Engineer: How does a small helical binder grip a site made largely of loops, where greasy side chains lie among hydroxyls and backbone groups that water already satisfies? The target is a protein annotated as S-adenosylhomocysteine hydrolase from Betaproteobacteria, possibly just one domain.

Target sequence: MPKMNLEERIEMSIARSKPNVFLRKDFERFGGYDQVGRALRAAIRKGFLVKAGYGIYVKAKKSSITGNPIPVVPLVQLGLEALSKMGVEADVGASAKEYISGKSTQMPMAPVVNIGKARVARKIGFGGKQIRYEK

Starting minibinder, 68 residues: MKFNLKPQKVTKKSLQETLDYLKEEAKKNPGSKLIRKAKKLLEKVMKEGPNSLAGQEYFAFAFEENKQ

Structure prediction before any mutation:
């Protein structure tokens, strides 16, 4: 059987994984820090992932308009997935909760995530938009 | 001159102004698939919200267009 190199092993792991979001630490089992870093940059170049923040990677799909890679899930969902992997208990913002529950007819305009008492310094974003944290 | 396809503040008003611009560009350039796709996508954003998958795709496109 042909041996898969580290890049190919990481690509297969991404393709087979159920989660959409990966942290840098999710790939430590494949090799050294620099080797993994190079493989992740290659996966981004090939369009398997997009970067959504420092050490935060998301499965990608091709934009129907440009063909460029974009996350497979909306920014709020990818933010919630990333925060959960970091051990942060988070939820959609208050405006979104009211809209989803039918208490409000006003569609939320900003990508807000409620982090409660947690302190999060991570910037999570894509395409010139970033998650806004509220408490 | 290029209109800013990604408004600084995303509101119902700014999205409608952007849609009005794209409607006019579609009339001026009826053969442009890019303009037609952008208009249709922004129409979906108006319905589903800027935080939907349609919003994600539109604003990524608009961000890339503003870099040019």
């Amino acid at each position: 059987m042909p041996k898969m190199n580290l890049e190919e092993r990481i690509e297969m792991s991404i393709a087979r994984s159920k989660p959409n979001v990966f942290l840098r630490k999710d790939f430590e089992r494949f090799g050294g820090y620099d080797q993994v870093g190079r493989a992740l940059r290659a996966a981004i170049r090939k369009g398997f992932l997009v970067k959504a923040g420092y050490g935060i990677y998301v499965k990608a799909k091709k934009s129907s308009i440009t063909g460029n890679p974009i996350p497979v899930v909306p920014l709020v969902q990818l933010g919630l997935e990333a925060l959960s992997k970091m051990g942060v208990e988070a939820d959609v913002g208050a405006s979104a909760k009211e809209y989803i529950s039918g208490k409000s007819t006003q569609m939320p305009m900003a990508p807000v995530v409620n982090i409660g008492k947690a302190r999060v310094a991570r910037k999570i974003g894509f395409g010139g938009k970033q998650i806004r944290y509220e408490k | 001159m290029k209109f800013n396809l990604k408004p600084q503040k995303v509101t119902k008003k700014s999205l409608q102004e952007t849609l009005d611009y794209l409607k006019e560009e579609a009339k001026k350039n009826p053969g442009s698939k890019l303009i037609r796709k952008a208009k249709k996508l922004l129409e979906k954003v108006m319905k589903e919200g800027p935080n939907s998958l349609a919003g994600q795709e539109y604003f990524a496109f608009a961000f890339e267009e503003n870099k040019q």

Analyst: All structures and binding outcomes here come from computation, not measurement. The binder's third helix supplies much of the starting interface, meeting target S63 and S64, the stretch from I70 to P74, and the F126 to K129 loop. Its second helix reaches target I65, and the loop between those helices meets target M109 to P111.

Engineer: The first step is E57L, in the third helix. What happens?

Analyst: Predicted binding is sharply reduced. Binder E57 hydrogen-bonds to target S63 and S64, including the S64 backbone. Leucine still touches S63 and I70 but cannot make those bonds, and binder K37, L53 and A60 lose contacts too. This spot seems to need a polar partner.

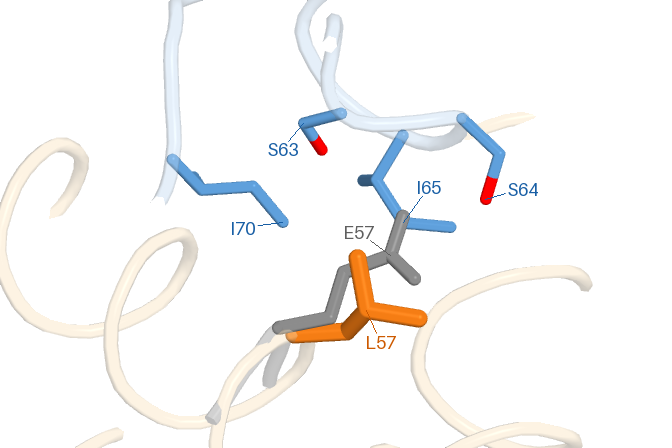
E57L beside target S63, S64, I65 and I70, with the old side chain gray, the new one orange and target residues blue. Throughout, dashed lines are the polar contacts of just the one model drawn; the description keeps to bonds found in a majority of the models.

Engineer: And F63L, farther along that helix?

Analyst: Predicted binding is essentially unchanged. Phenylalanine lies against target G127 and G128, whereas leucine reaches only G127, and other contacts come and go. The ring appears dispensable against these glycines.

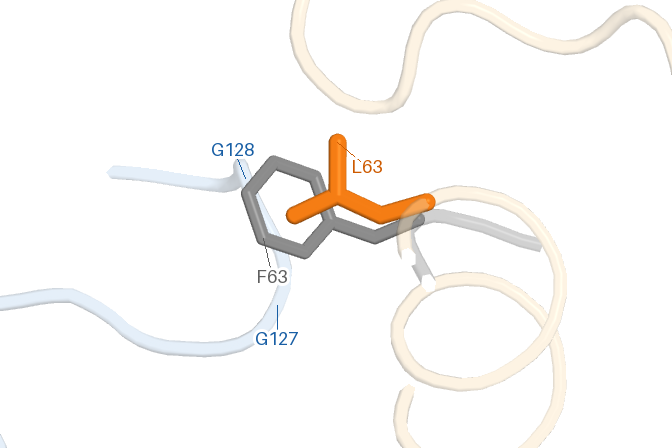
F63L with target G127 and G128.

Engineer: What does E48R do in the second helix?

Analyst: The modelled interaction stays about the same. Either side chain only grazes target M107, so reversing the charge probably has little to act on.

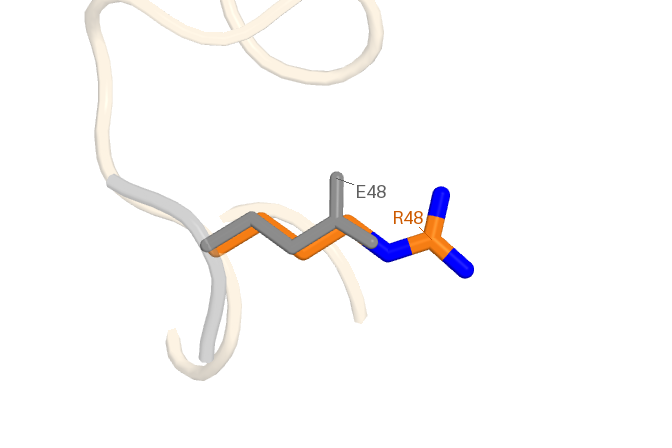
E48R, with no target residue near enough to draw.

Engineer: How about L53F+F61E, both in the third helix?

Analyst: That is a far poorer predicted binder, with no reliable placement on the target. Binder L53 normally rests against target V73 and P74, and F61 against I65. A bulkier ring might crowd the first patch, and a carboxylate might suit the second poorly, but the two effects cannot be separated.

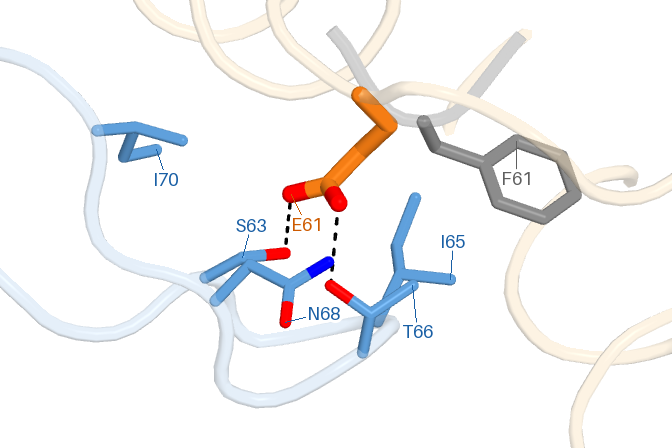
F61E with target S63, I65, T66, N68 and I70.

Engineer: What about P50W, in the loop before that helix?

Analyst: It is computed to be strongly unfavorable, and the binder's position becomes uncertain. Proline sits against target M109 and restricts the loop's backbone. Tryptophan may be too large, or may loosen a useful turn.

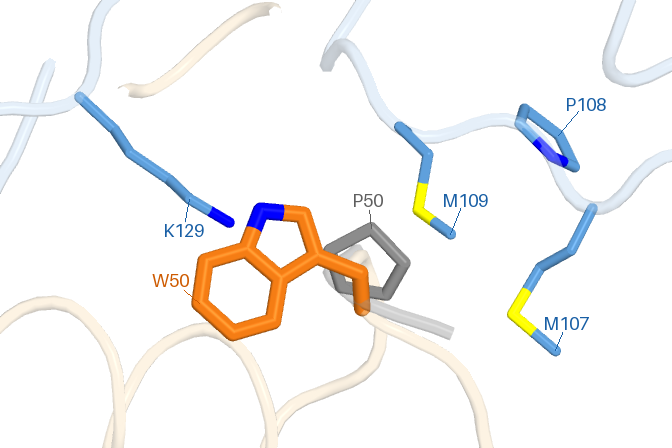
P50W with target M107, P108, M109 and K129.

Engineer: What comes of L41V, in the second helix?

Analyst: The modelled interaction gets stronger, and this becomes the running best. Valine keeps leucine's contact with target I65. Binder E57 now touches I65 too, although K37 loses its hydrogen bond to the target S64 backbone. The shorter side chain may let I65 settle more snugly between the helices.

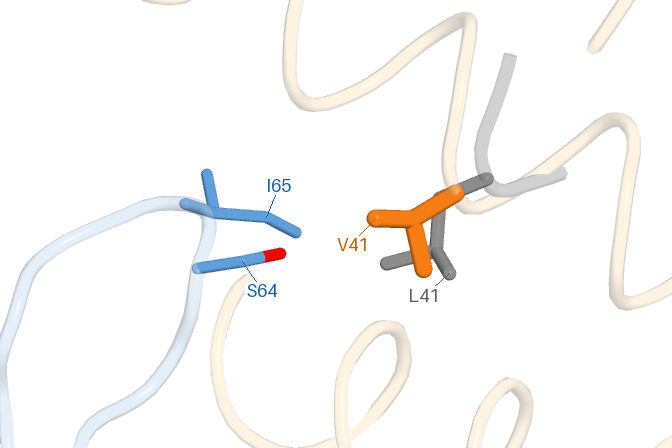
L41V with target S64 and I65.

Engineer: On that background, what does E57D do?

Analyst: It is predicted to improve binding and joins L41V in the running best. Here the glutamate hydrogen-bonds to target S64 and its backbone but only touches S63. Aspartate keeps those bonds, adds one to S63, and stays against I65 and I70. Taken with the leucine result, this suggests that the serines want hydrogen-bond acceptors, best presented on a short side chain.

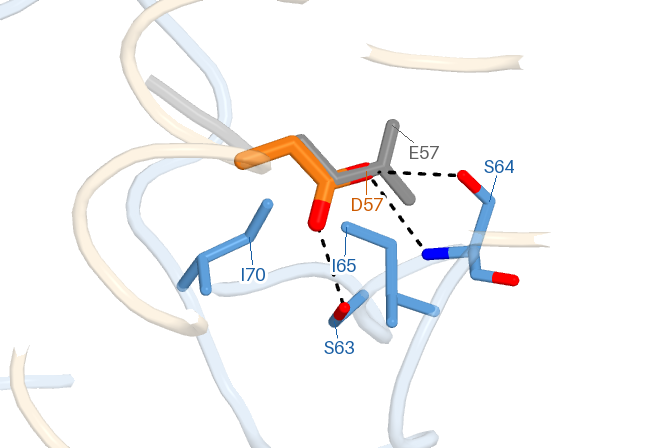
E57D with target S63, S64, I65 and I70.

Engineer: And Q8S, in the loop near the binder's N-terminus?

Analyst: Predicted binding is reduced, so Q8 stays. Neither residue holds a consistent target contact. Elsewhere, binder D57 loses touch with target I65 while F63 gains K129, but these shifts offer no clear explanation.

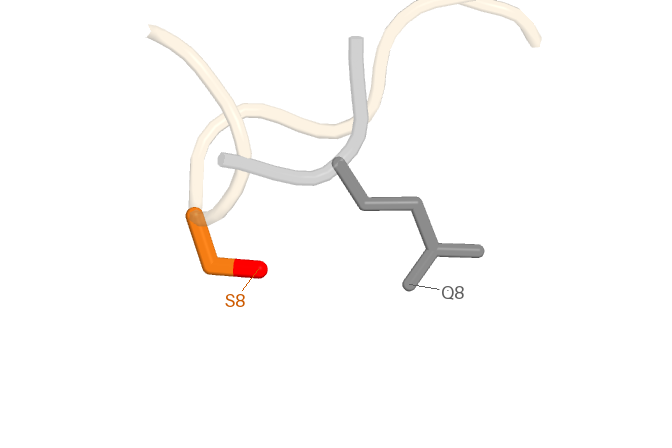
Q8S, with the old binder overlaid on the new pose and no target residue near enough to draw.

Engineer: How does K6D fare in the same loop?

Analyst: It is computed to be roughly neutral. Lysine hydrogen-bonds to the target G128 backbone, while aspartate has no lasting contact. That bond is probably worth little, as is common when water competes for a flexible side chain.

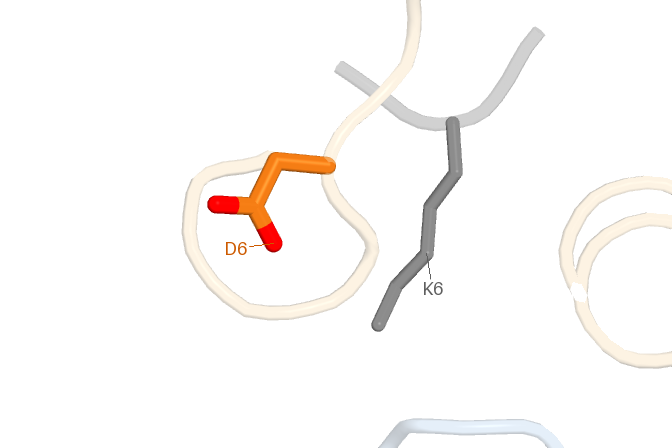
K6D, with the old binder overlaid on the new pose and no target residue near enough to draw.

Engineer: What about K47R, in the second helix?

Analyst: There is no real change in predicted binding. Both residues are positive, and both merely brush target M107.

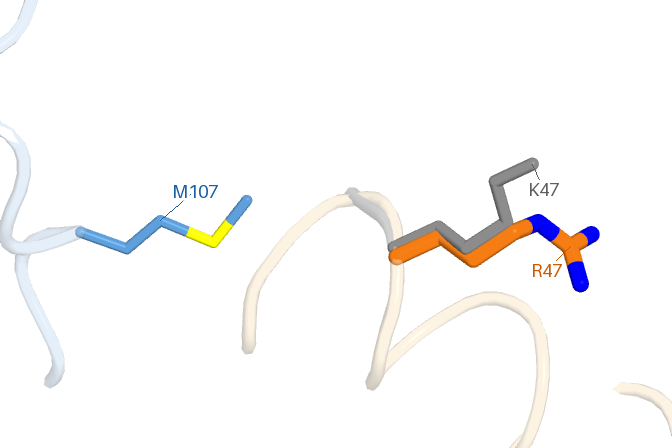
K47R with target M107.

Engineer: And K12P, in the first helix?

Analyst: Predicted binding holds level. Proline makes fuller contact with target M109 than the lysine does, without evident benefit. Proline often disrupts helices, but may be tolerated this near the start of one.

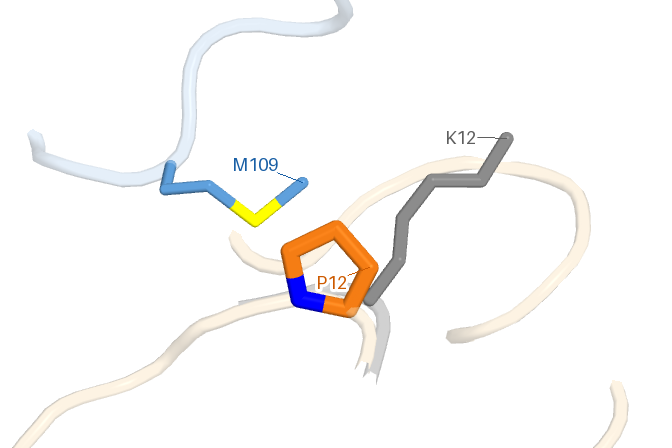
K12P with target M109.

Engineer: What follows from Y58F+F63M, in the third helix?

Analyst: The pair gives a better predicted binder, and both substitutions enter the running best. Position 58 loses a hydroxyl and still only skims target I65, while methionine touches G127 and G128 more lightly than phenylalanine does. The gains lie elsewhere: binder Q8 contacts target Q130 and hydrogen-bonds to its backbone, and the binder P50 backbone bonds to target K129. A small repositioning could account for this, but neither substitution can be credited alone.

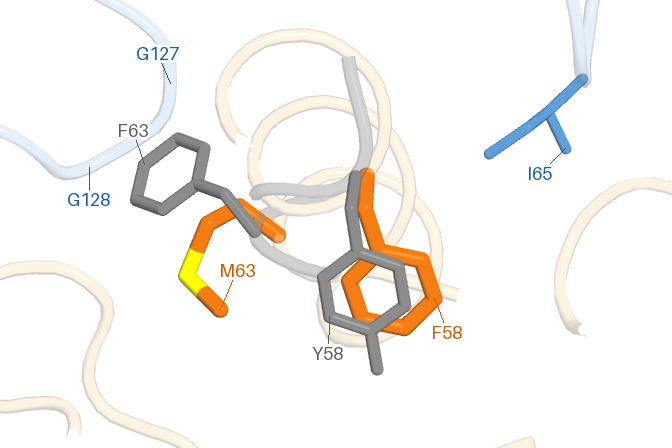
Y58F+F63M with target I65, G127 and G128.

Engineer: What does Q56R do, in that same helix?

Analyst: It is predicted to impair binding. Glutamine's amide, both donor and acceptor, hydrogen-bonds to the backbone of target P71, V73 and L75, and the side chain touches P71, P74 and F126. Arginine bonds to the P71 and V72 backbone instead, touches I70 and P71, and brings positive charge close to target K61. Binder P50 and N51 also lose their bonds to target K129, though the P7 backbone gains one. Repulsion and a poorer backbone match are plausible causes.

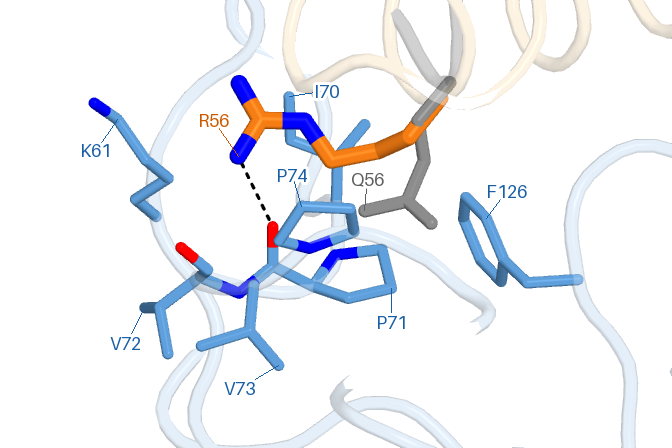
Q56R with target K61, I70, P71, V72, V73, P74 and F126.

Engineer: How about A38S, in the second helix?

Analyst: The modelled interaction is about as strong as before. Serine keeps alanine's contact with target I65, while binder L34 loses its own. Either small side chain seems to fit.

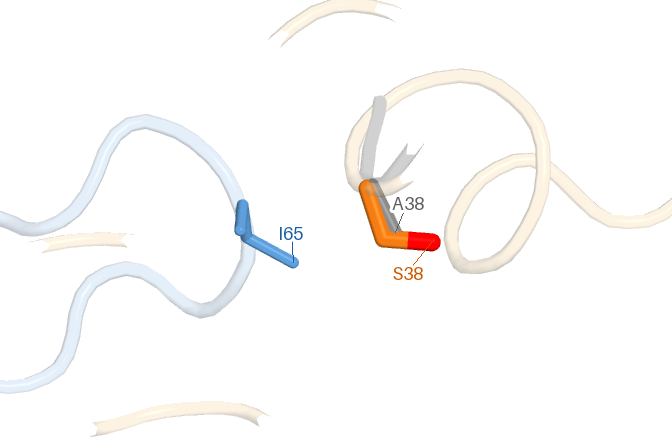
A38S with target I65.

Engineer: And L53A, back in the third helix?

Analyst: Predicted binding is much the same. Alanine gives up leucine's contact with target V73 and hardly reaches P74, and binder Q56 loses its bond to the P71 backbone. Leucine apparently contributes less than its contacts suggest.

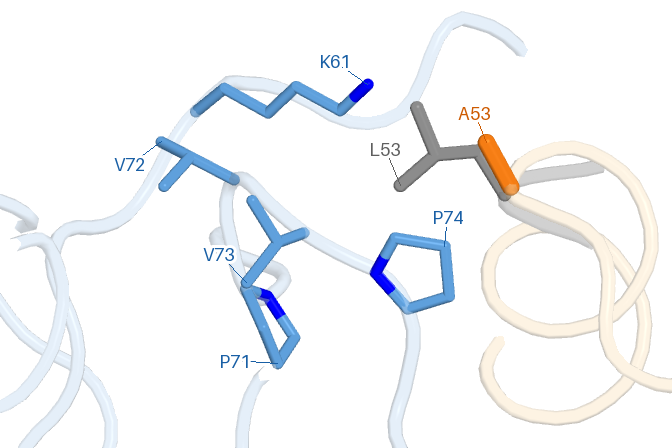
L53A with target K61, P71, V72, V73 and P74.

Engineer: What is the effect of F59Y, also in that helix?

Analyst: It is computed to make little difference. Both rings lie against target K129. A hydrogen bond to K129 shifts from the binder P50 backbone to that of P7, among other small exchanges, and the added hydroxyl brings no evident advantage.

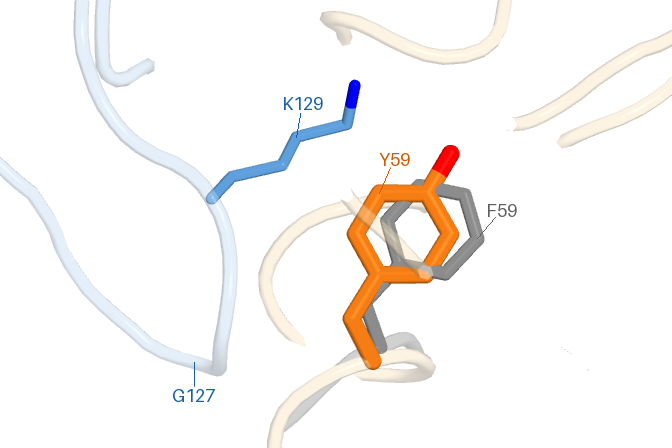
F59Y with target G127 and K129.

Engineer: Which design comes out best overall?

Analyst: The one carrying L41V+E57D+Y58F+F63M. It is a far better predicted binder than the start, with a confidently modelled interface.

Final sequence: MKFNLKPQKVTKKSLQETLDYLKEEAKKNPGSKLIRKAKKVLEKVMKEGPNSLAGQDFFAFAMEENKQ

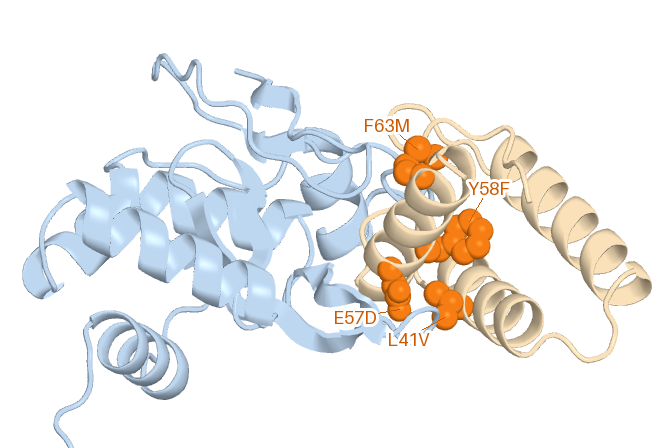
The final complex, with the target pale blue, the binder pale orange and side chains that differ from the start as orange spheres.

Engineer: So what does this target want from a binder?

Analyst: The predictions favor polar anchors with nonpolar support. Binder position 57 suits a short carboxylate facing target S63 and S64, and position 56 a neutral amide reading the backbone from P71 to L75. Target I65 is surrounded by binder L34, K37, A38, V41 and F61, with valine preferred to leucine at 41. Binder P50 against target M109 is worth keeping, as are Q8 and the F58 and M63 pair, though their roles are less clear. Either ring tried at 59 can meet target K129, and the substitutions at 6, 12, 38, 47 and 48, like alanine at 53, matter little. The predictions argue against leucine at 57, arginine at 56 near target K61, tryptophan at 50, serine at 8, and the combination L53F+F61E.